# Side-chain swaps in a minibinder against THEM4

The target is acyl-coenzyme A thioesterase THEM4 from bacterium BMS3Abin04.

Target sequence: MKDISNLKPLPEHGSCFVCGTENPKSIGVKWFYNDNDEIFGEVVLTKEQQGPPNYAHGGASAALLDEAMGFAGWVSGYQIVSVNLNINYIKPVPLGMKIRVHGKIVNKDGKKIYAKGEIILENGEVAVEGSSILVEPSGFFDKKVKEFHEAASKKKNQNK

Starting binder sequence: MNYYEEQLIFYIRHFAQAARDDEAARRRTLRYIRRLRRQQGGSGSAEDLLRFMRRVVDRSGNPELKEAYEEVKKFLREN

Structure prediction before any mutation:
Amino acid sequence: MKDISNLKPLPEHGSCFVCGTENPKSIGVKWFYNDNDEIFGEVVLTKEQQGPPNYAHGGASAALLDEAMGFAGWVSGYQIVSVNLNINYIKPVPLGMKIRVHGKIVNKDGKKIYAKGEIILENGEVAVEGSSILVEPSGFFDKKVKEFHEAASKKKNQNK
Amino acid sequence: MNYYEEQLIFYIRHFAQAARDDEAARRRTLRYIRRLRRQQGGSGSAEDLLRFMRRVVDRSGNPELKEAYEEVKKFLREN
């Protein structure tokens, strides 16, 4: 709590179901970043995100991690989409407990960007781990698709 | 709203929020907006960036986003 309040805030994401203030069904996570472009959020999950009774749905945990890792990409200036999300469920995430979500970029290898994230329980234990591969939308496709996207983008922007 | 527009909105808002954190964060965010624009075929000049951002801001109808855009515009005019 105290450490996260000293971090720089990030804007909410419109109608996003994780952080969007315009979405009444949103979890409502507020995101922050530090000087190393690592992403942090604190949230209390409720019955609205329940899977097993009194515990968060695994998909809710996955969404939190995906969002944190994606924002780590955006805050670092990468134009990316997630092409792989891997989630390791270690401990159940209780509803009603303040949890911390962390995401960061760990490596870049050409056009692939690797991220990792964790959900940390109030007692400091890691409950869920995530990793993802993020790519620039045209960087995952072959040369022909990339050339098409570049040509189409230039034409589209000139006509707008 | 497409993928590039969501990221642009994020950067416009981030620029405005970084006002207290000052010029380095703002210049970095503008570099990201310029990169995003150039990937869409734009020149990335100040005037081009303002037109690029304004289209999204006007379509949104969002007063908060418009205020953030005005801060970007003011910064670009001053430098």

All structures and rankings here are predictions from a modeled interface, not measurements.

## Y3F, D21R, Y32K, Q40R

Problem: The starting binder is the first template, the design to beat. Its Y3 touches target W74, I80 and V81, Y32 touches target S76 and G77, and D21 and Q40 contribute little contact. How do these swaps fare?

Solution: The design ranks worse, with no reliable pose. Losing both tyrosines' hydrogen bonds may contribute.

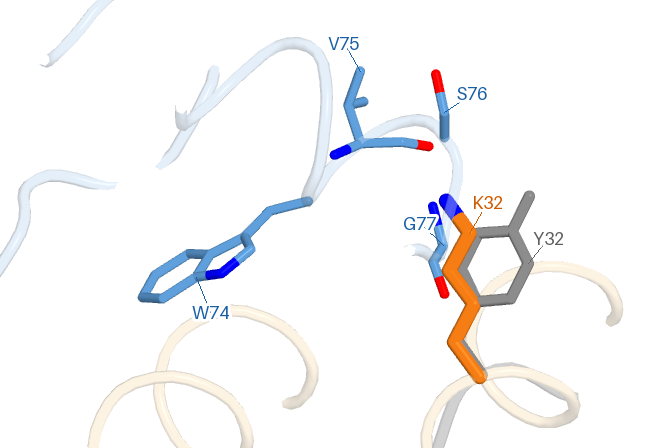
Y32K overlaid on the earlier pose, with the old side chain gray, the new one orange and target W74 to G77 blue. Each close-up shows one of several predicted models, with close polar atoms joined by dashes; the text goes by what most predictions agree on, which may be fewer bonds.

## E6Q, R28A

Problem: Binder E6 hydrogen-bonds to target H13, while binder R28 forms a salt bridge with target D37 and bonds to the V75 backbone. What follows from neutralizing both?

Solution: A worse ranking follows, and the binder's placement is uncertain. Alanine can make neither of arginine's bonds, a plausible cost.

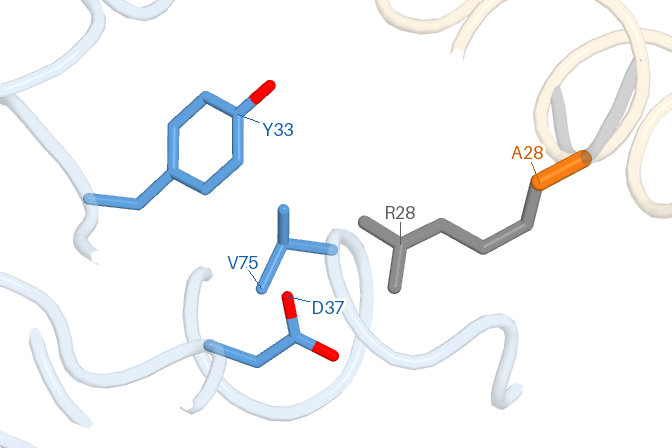
R28A on the earlier pose, near target Y33, D37 and V75.

## Q17D, Q39G

Problem: Binder Q17 rests on target P11, and binder Q39 hydrogen-bonds to target Q79. How do shorter residues compare?

Solution: They rank worse and yield no dependable pose. Aspartate may suit the nonpolar proline ring poorly, and glycine has no side chain to bond with.

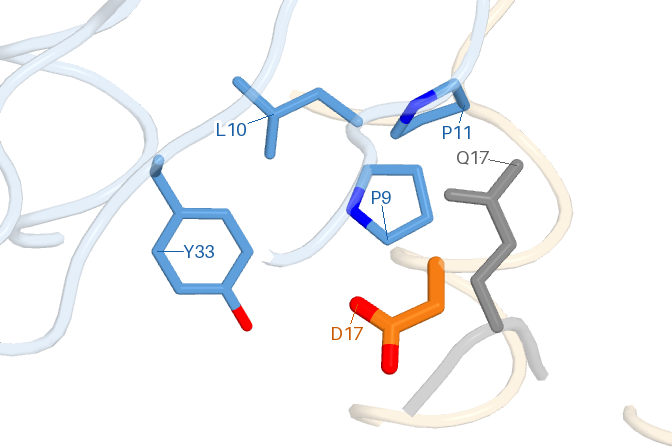
Q17D on the earlier pose, beside target P9, L10 and P11.

## Y3W, Q39Y

Problem: Binder Y3 hydrogen-bonds to target W74 and the I80 backbone, and binder Q39 to target Q79. What do larger aromatics do?

Solution: This pair ranks worse. Added bulk could disturb those bonds, but the model is too uncertain to tell.

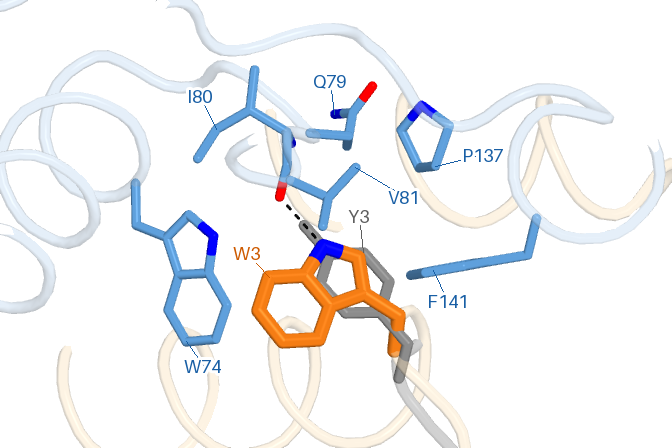
Y3W with target W74, I80, V81 and P137.

## Y4L, E5F, F10W, R13K

Problem: Binder F10 lies against target L10, P11, F71 and W74, and binder R13 meets target P11 and the E12 backbone. Binder Y4 touches target Q79, while E5 has no steady partner. Where does this design rank?

Solution: It ranks better and becomes the template. Binder W10 keeps the old contacts, adds target H13 and V75, and hydrogen-bonds to the P11 backbone. Binder K13 forms a salt bridge with target E12, although L4 only grazes target Q79 and E6 loses its bond to target H13. Tryptophan's larger ring and NH donor probably suit this mostly nonpolar patch, but no swap is isolated.

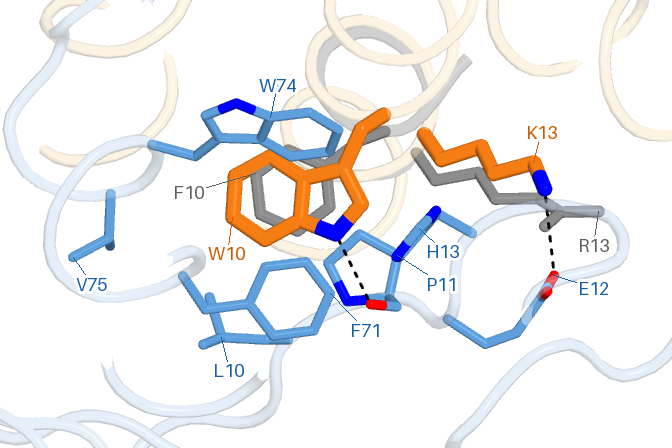
F10W and R13K among target L10 to H13, F71, W74 and V75.

## L4Y, E6D, H14L

Problem: Binder L4 brushes target Q79, E6 brushes target H13 and W74, and H14 sits against target P11 and Y33. What happens when all three change?

Solution: The result ranks better and is carried forward. Binder Y4 and D6 remain marginal, L14 keeps only target P11, and binder Y3 stops packing against target W74. These contacts do not explain the gain.

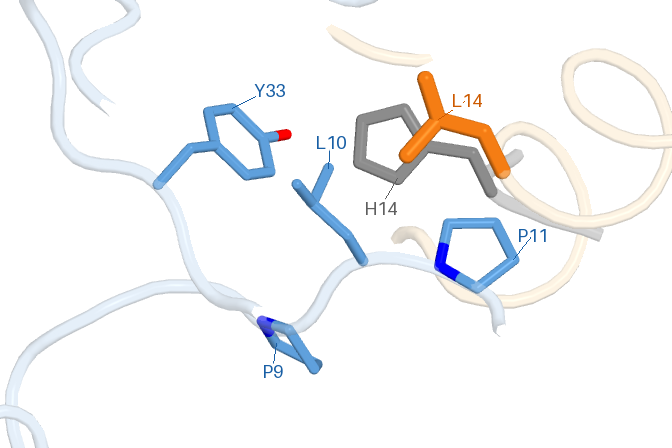
H14L near target P11 and Y33.

## W10F, R28T, L49F

Problem: Binder W10 spans the patch around target P11 and W74, R28 pairs with target D37, and L49, in helix 3, has no steady target contact. What is the effect?

Solution: The design ranks far worse and cannot be placed confidently. Removing both the indole NH and the positive charge may explain it.

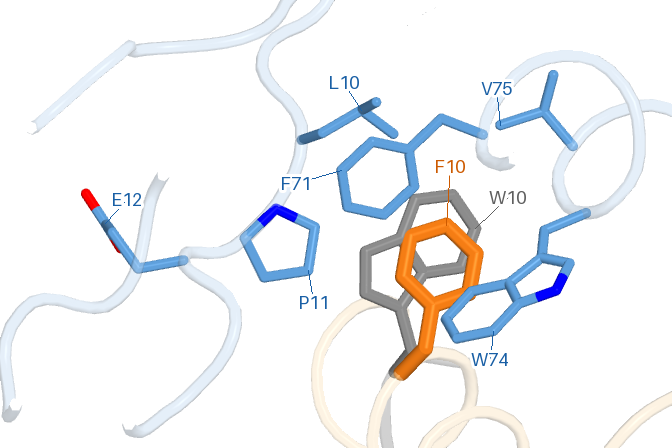
W10F amid target P11, F71, W74 and V75.

## R28I, Y32F, Q39L

Problem: Along binder helix 2, R28 bonds to target D37 and V75, Y32 covers target S76 and G77, and Q39 skims target Q79 and E136. How does a nonpolar face fare?

Solution: It ranks far worse, without a trustworthy pose. This stretch of target offers a carboxylate and backbone groups, so it probably prefers polar partners.

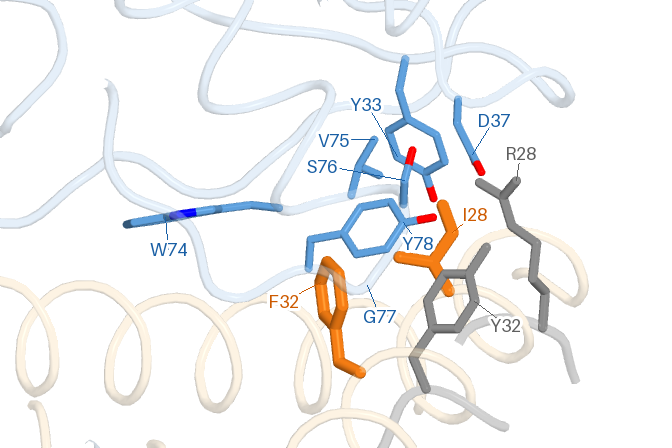
Y32F and R28I facing target D37, V75, S76 and G77.

## Q7R, Y11G, Q17E, L36K

Problem: Binder Q7 and Y11 lean on target W74 and bond to nearby backbone. Binder Q17 touches target P11, and L36 touches target Q79. What do three charges and a glycine bring?

Solution: They bring a far worse ranking and an unresolved pose. Glycine removes a ring and may loosen helix 1, while the charges may disrupt packing.

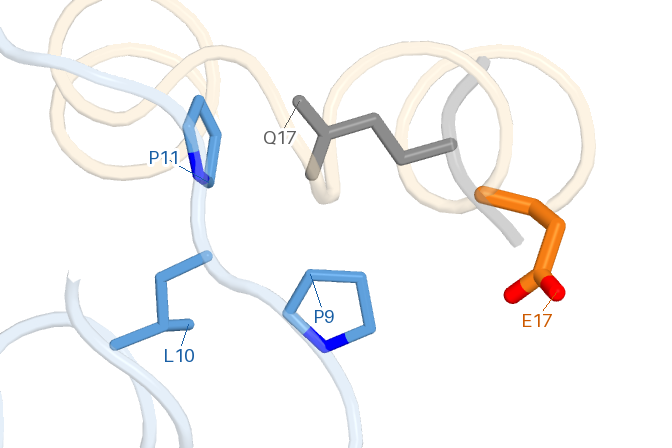
Q17E on the earlier pose, by target P9, L10 and P11.

## Q7N, W10F, Y32A

Problem: Binder Q7 reaches target W74, Y78 and Q79, W10 fills the patch beside target P11, and Y32 covers target S76 and G77. What if each shrinks?

Solution: The design ranks far worse, and its pose shifts. Binder N7 keeps only target W74, F10 loses target V75 and the P11 hydrogen bond, and A32 leaves target S76. New bonds, including one from A32's backbone to target Q79, apparently do not compensate.

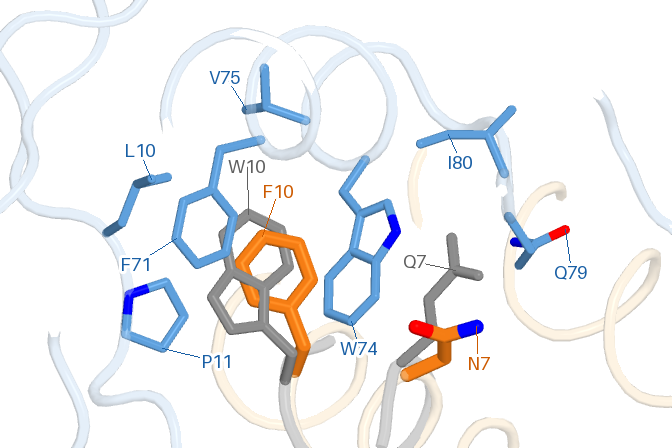
W10F and Q7N with target P11, W74, V75 and Q79.

## Q17L, Q40M

Problem: Binder Q17 lies on target P11, while binder Q40 has no regular partner. How do hydrophobic replacements compare?

Solution: They rank better, giving a new template. Binder L17 touches both target L10 and P11, whereas M40 makes no steady contact. Binder Y3 and Y4 gain hydrogen bonds to target D142 and E136, respectively, and binder N62 loses one to target E22. Leucine plausibly matches this nonpolar part of the loop, though neither swap is tested alone.

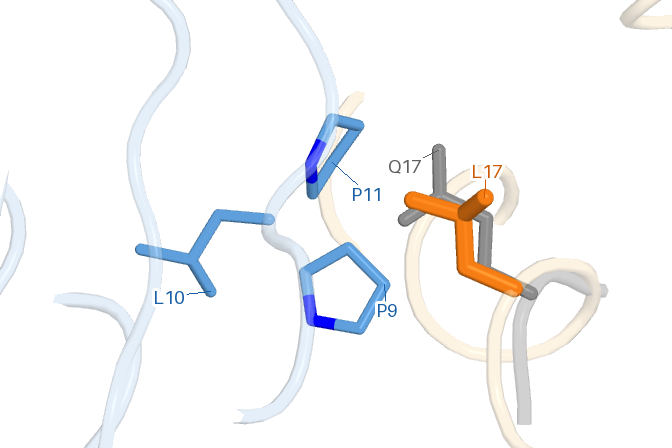
Q17L beside target P9, L10 and P11.

## D6L, L14I, R28K, R35I

Problem: Binder L14 touches target P11, and R28 bonds to target D37 and V75. Binder D6 grazes target H13 and W74, and R35 grazes target G77 and Q79. Where does this combination land?

Solution: It ranks far worse, with no convincing placement. Lysine keeps the charge but may not reproduce arginine's two-way bonding, and the other swaps could matter as much.

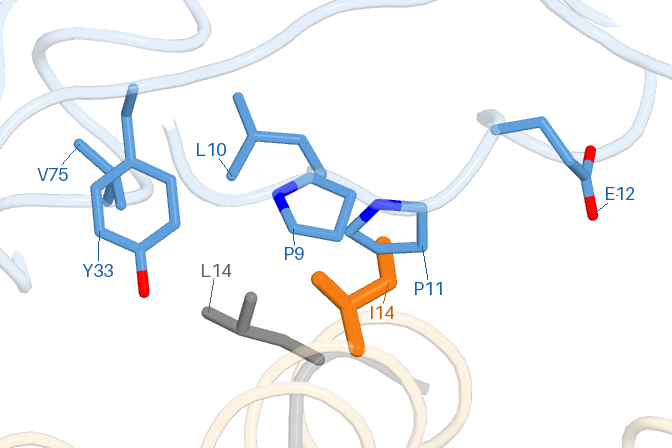
L14I on the earlier pose, near target P11, Y33 and V75.

## Y3I, F5E, Q7F

Problem: Binder Y3 now contacts target P137, S138, F141 and D142. Binder Q7 hydrogen-bonds to target W74 and the Y78 backbone, and F5 has no steady partner. What results?

Solution: The ranking is about level, so the template stays. Binder I3 keeps only target P137, while F7 lies against target W74, Q79 and P137 without hydrogen bonds. New bonds from binder D6 to target H13 and binder Y11 to target Q79 may offset the losses.

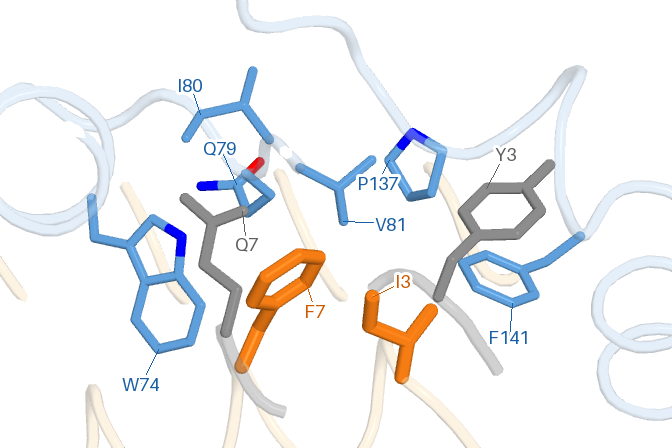
Q7F and Y3I near target W74, Q79 and P137, with the old binder laid onto the new pose.

## D22E, R35H

Problem: Binder loop residue D22 lightly touches target K8, as binder R35 does target G77 and Q79. How does the ranking respond?

Solution: It turns far worse, and no reliable pose emerges. Such faint contacts leave the drop unexplained.

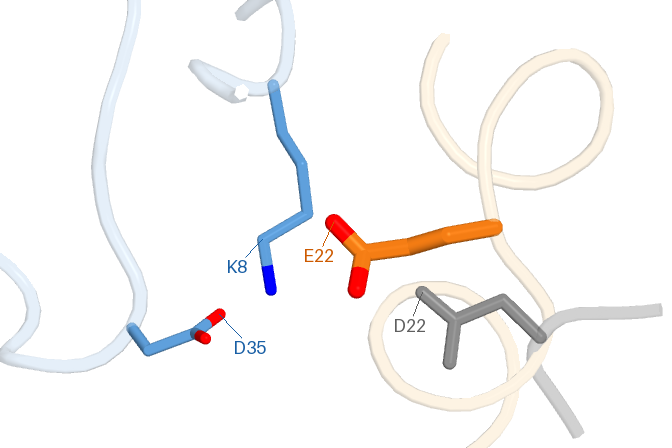
D22E on the earlier pose, near target K8 and D35.

## Y3F, Q7I, W10F, Y32K

Problem: Binder Y3, Q7, W10 and Y32 hydrogen-bond to target residues including D142, W74, P11 and S76, respectively. How does swapping all four play out?

Solution: The design ranks far worse. All these bonds disappear, a likely cause, although some packing remains: binder F3 moves to target V145, I7 keeps target W74 and Q79, F10 keeps target P11, F71 and W74, and K32 keeps target G77.

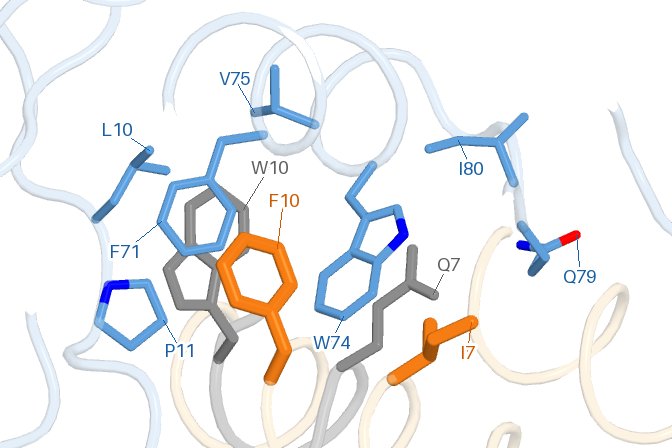
W10F and Q7I against target P11, F71, W74 and Q79.

## F5E, Q7F, K13R

Problem: Binder F5 lacks a steady contact, Q7 bonds to target W74 and Y78, and K13 pairs with target E12. What does this trio do?

Solution: It ranks far worse, even though binder R13 forms salt bridges with target E12 and E22. Binder F7 packs without bonding, and Y3 and Y4 lose their bonds to target D142 and E136. F5E and Q7F are tolerated alongside Y3I, so their effect may depend on context, or K13R may itself be costly.

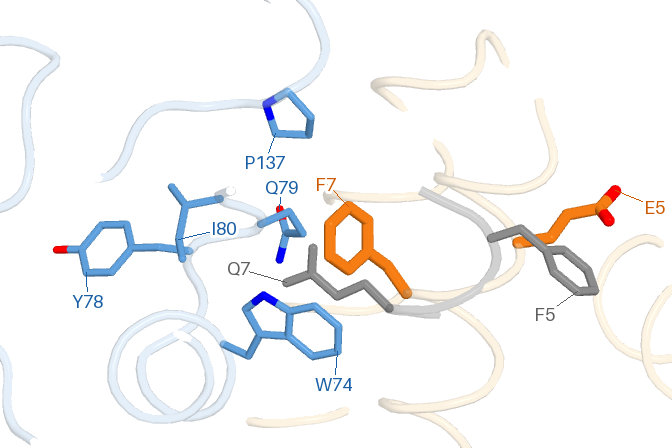
Q7F and F5E with target W74, Y78 and Q79.

## Y3F, W10I, R28F, R35L

Problem: Binder Y3 bonds to target D142, W10 to target P11, and R28 to target D37, while R35 skims target G77 and Q79. How do nonpolar substitutes rank?

Solution: They rank far worse, leaving the pose in doubt. None of these side chains can hydrogen-bond, and isoleucine probably covers less of tryptophan's patch.

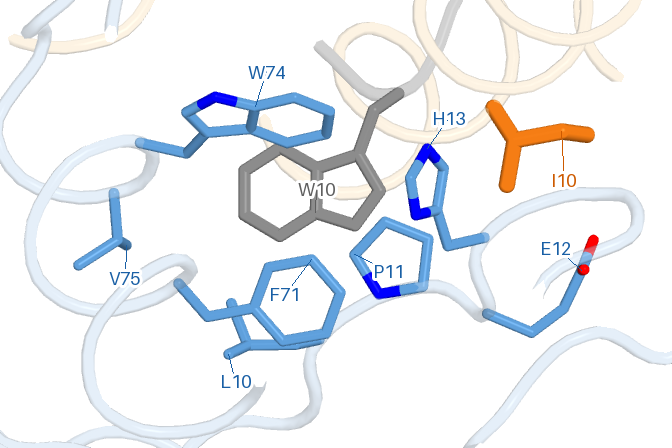
W10I on the earlier pose, among target P11, F71 and W74.

## Q7T, W10G

Problem: Binder Q7 and W10, a helical turn apart, both press against target W74. What comes of threonine and glycine here?

Solution: The ranking is far worse, with no credible pose. Glycine likely leaves the nonpolar patch uncovered, and both replacements may weaken the helix.

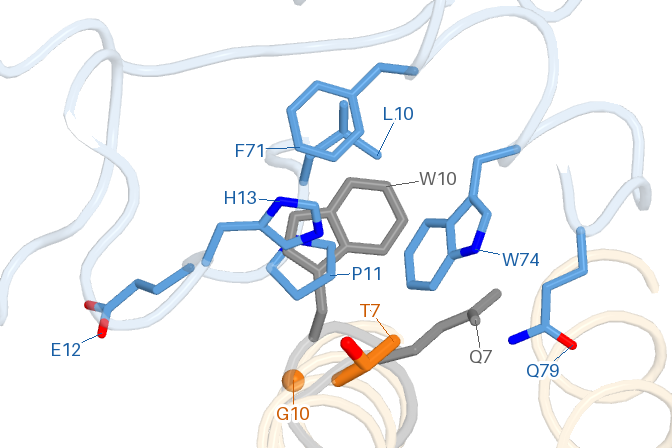
W10G and Q7T near target P11, F71, W74 and Q79.

## The resulting binder

The best design is the template established by Q17L and Q40M. It carries E5F, E6D, F10W, R13K, H14L, Q17L and Q40M, ranks far better than the start, and has a confidently predicted interface.

Final sequence: MNYYFDQLIWYIKLFALAARDDEAARRRTLRYIRRLRRQMGGSGSAEDLLRFMRRVVDRSGNPELKEAYEEVKKFLREN

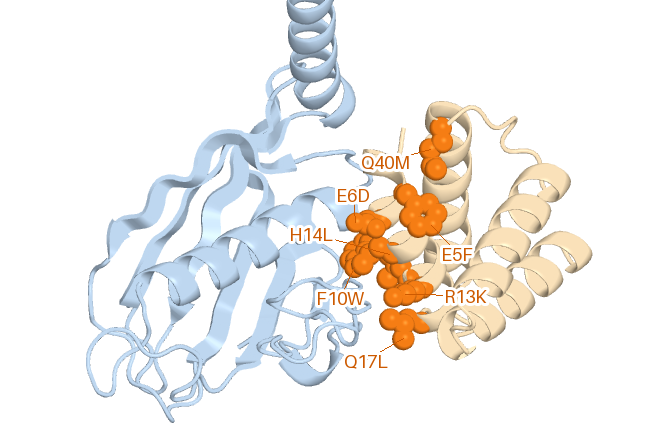
The final complex, with the target pale blue, the binder pale orange and side chains that differ from the start as orange spheres.

## What this target wants

On binder helix 1, the predictions favor tryptophan at position 10, covering target L10, P11, F71, W74 and V75 while bonding to backbone. Leucines at 14 and 17 extend the packing around target P11, and lysine at 13 meets target E12. Binder Q7 and Y11 combine packing and hydrogen bonds around target W74, while tyrosines at 3 and 4 reach target D142 and E136.

On helix 2, they favor arginine at 28 for target D37 and the V75 backbone, and tyrosine at 32 for target S76 and G77.

Every design that replaces binder W10, R28 or Y32 ranks worse, though always with other swaps present. The predictions therefore argue against shrinking these residues or trading several hydrogen-bonding side chains for purely nonpolar ones.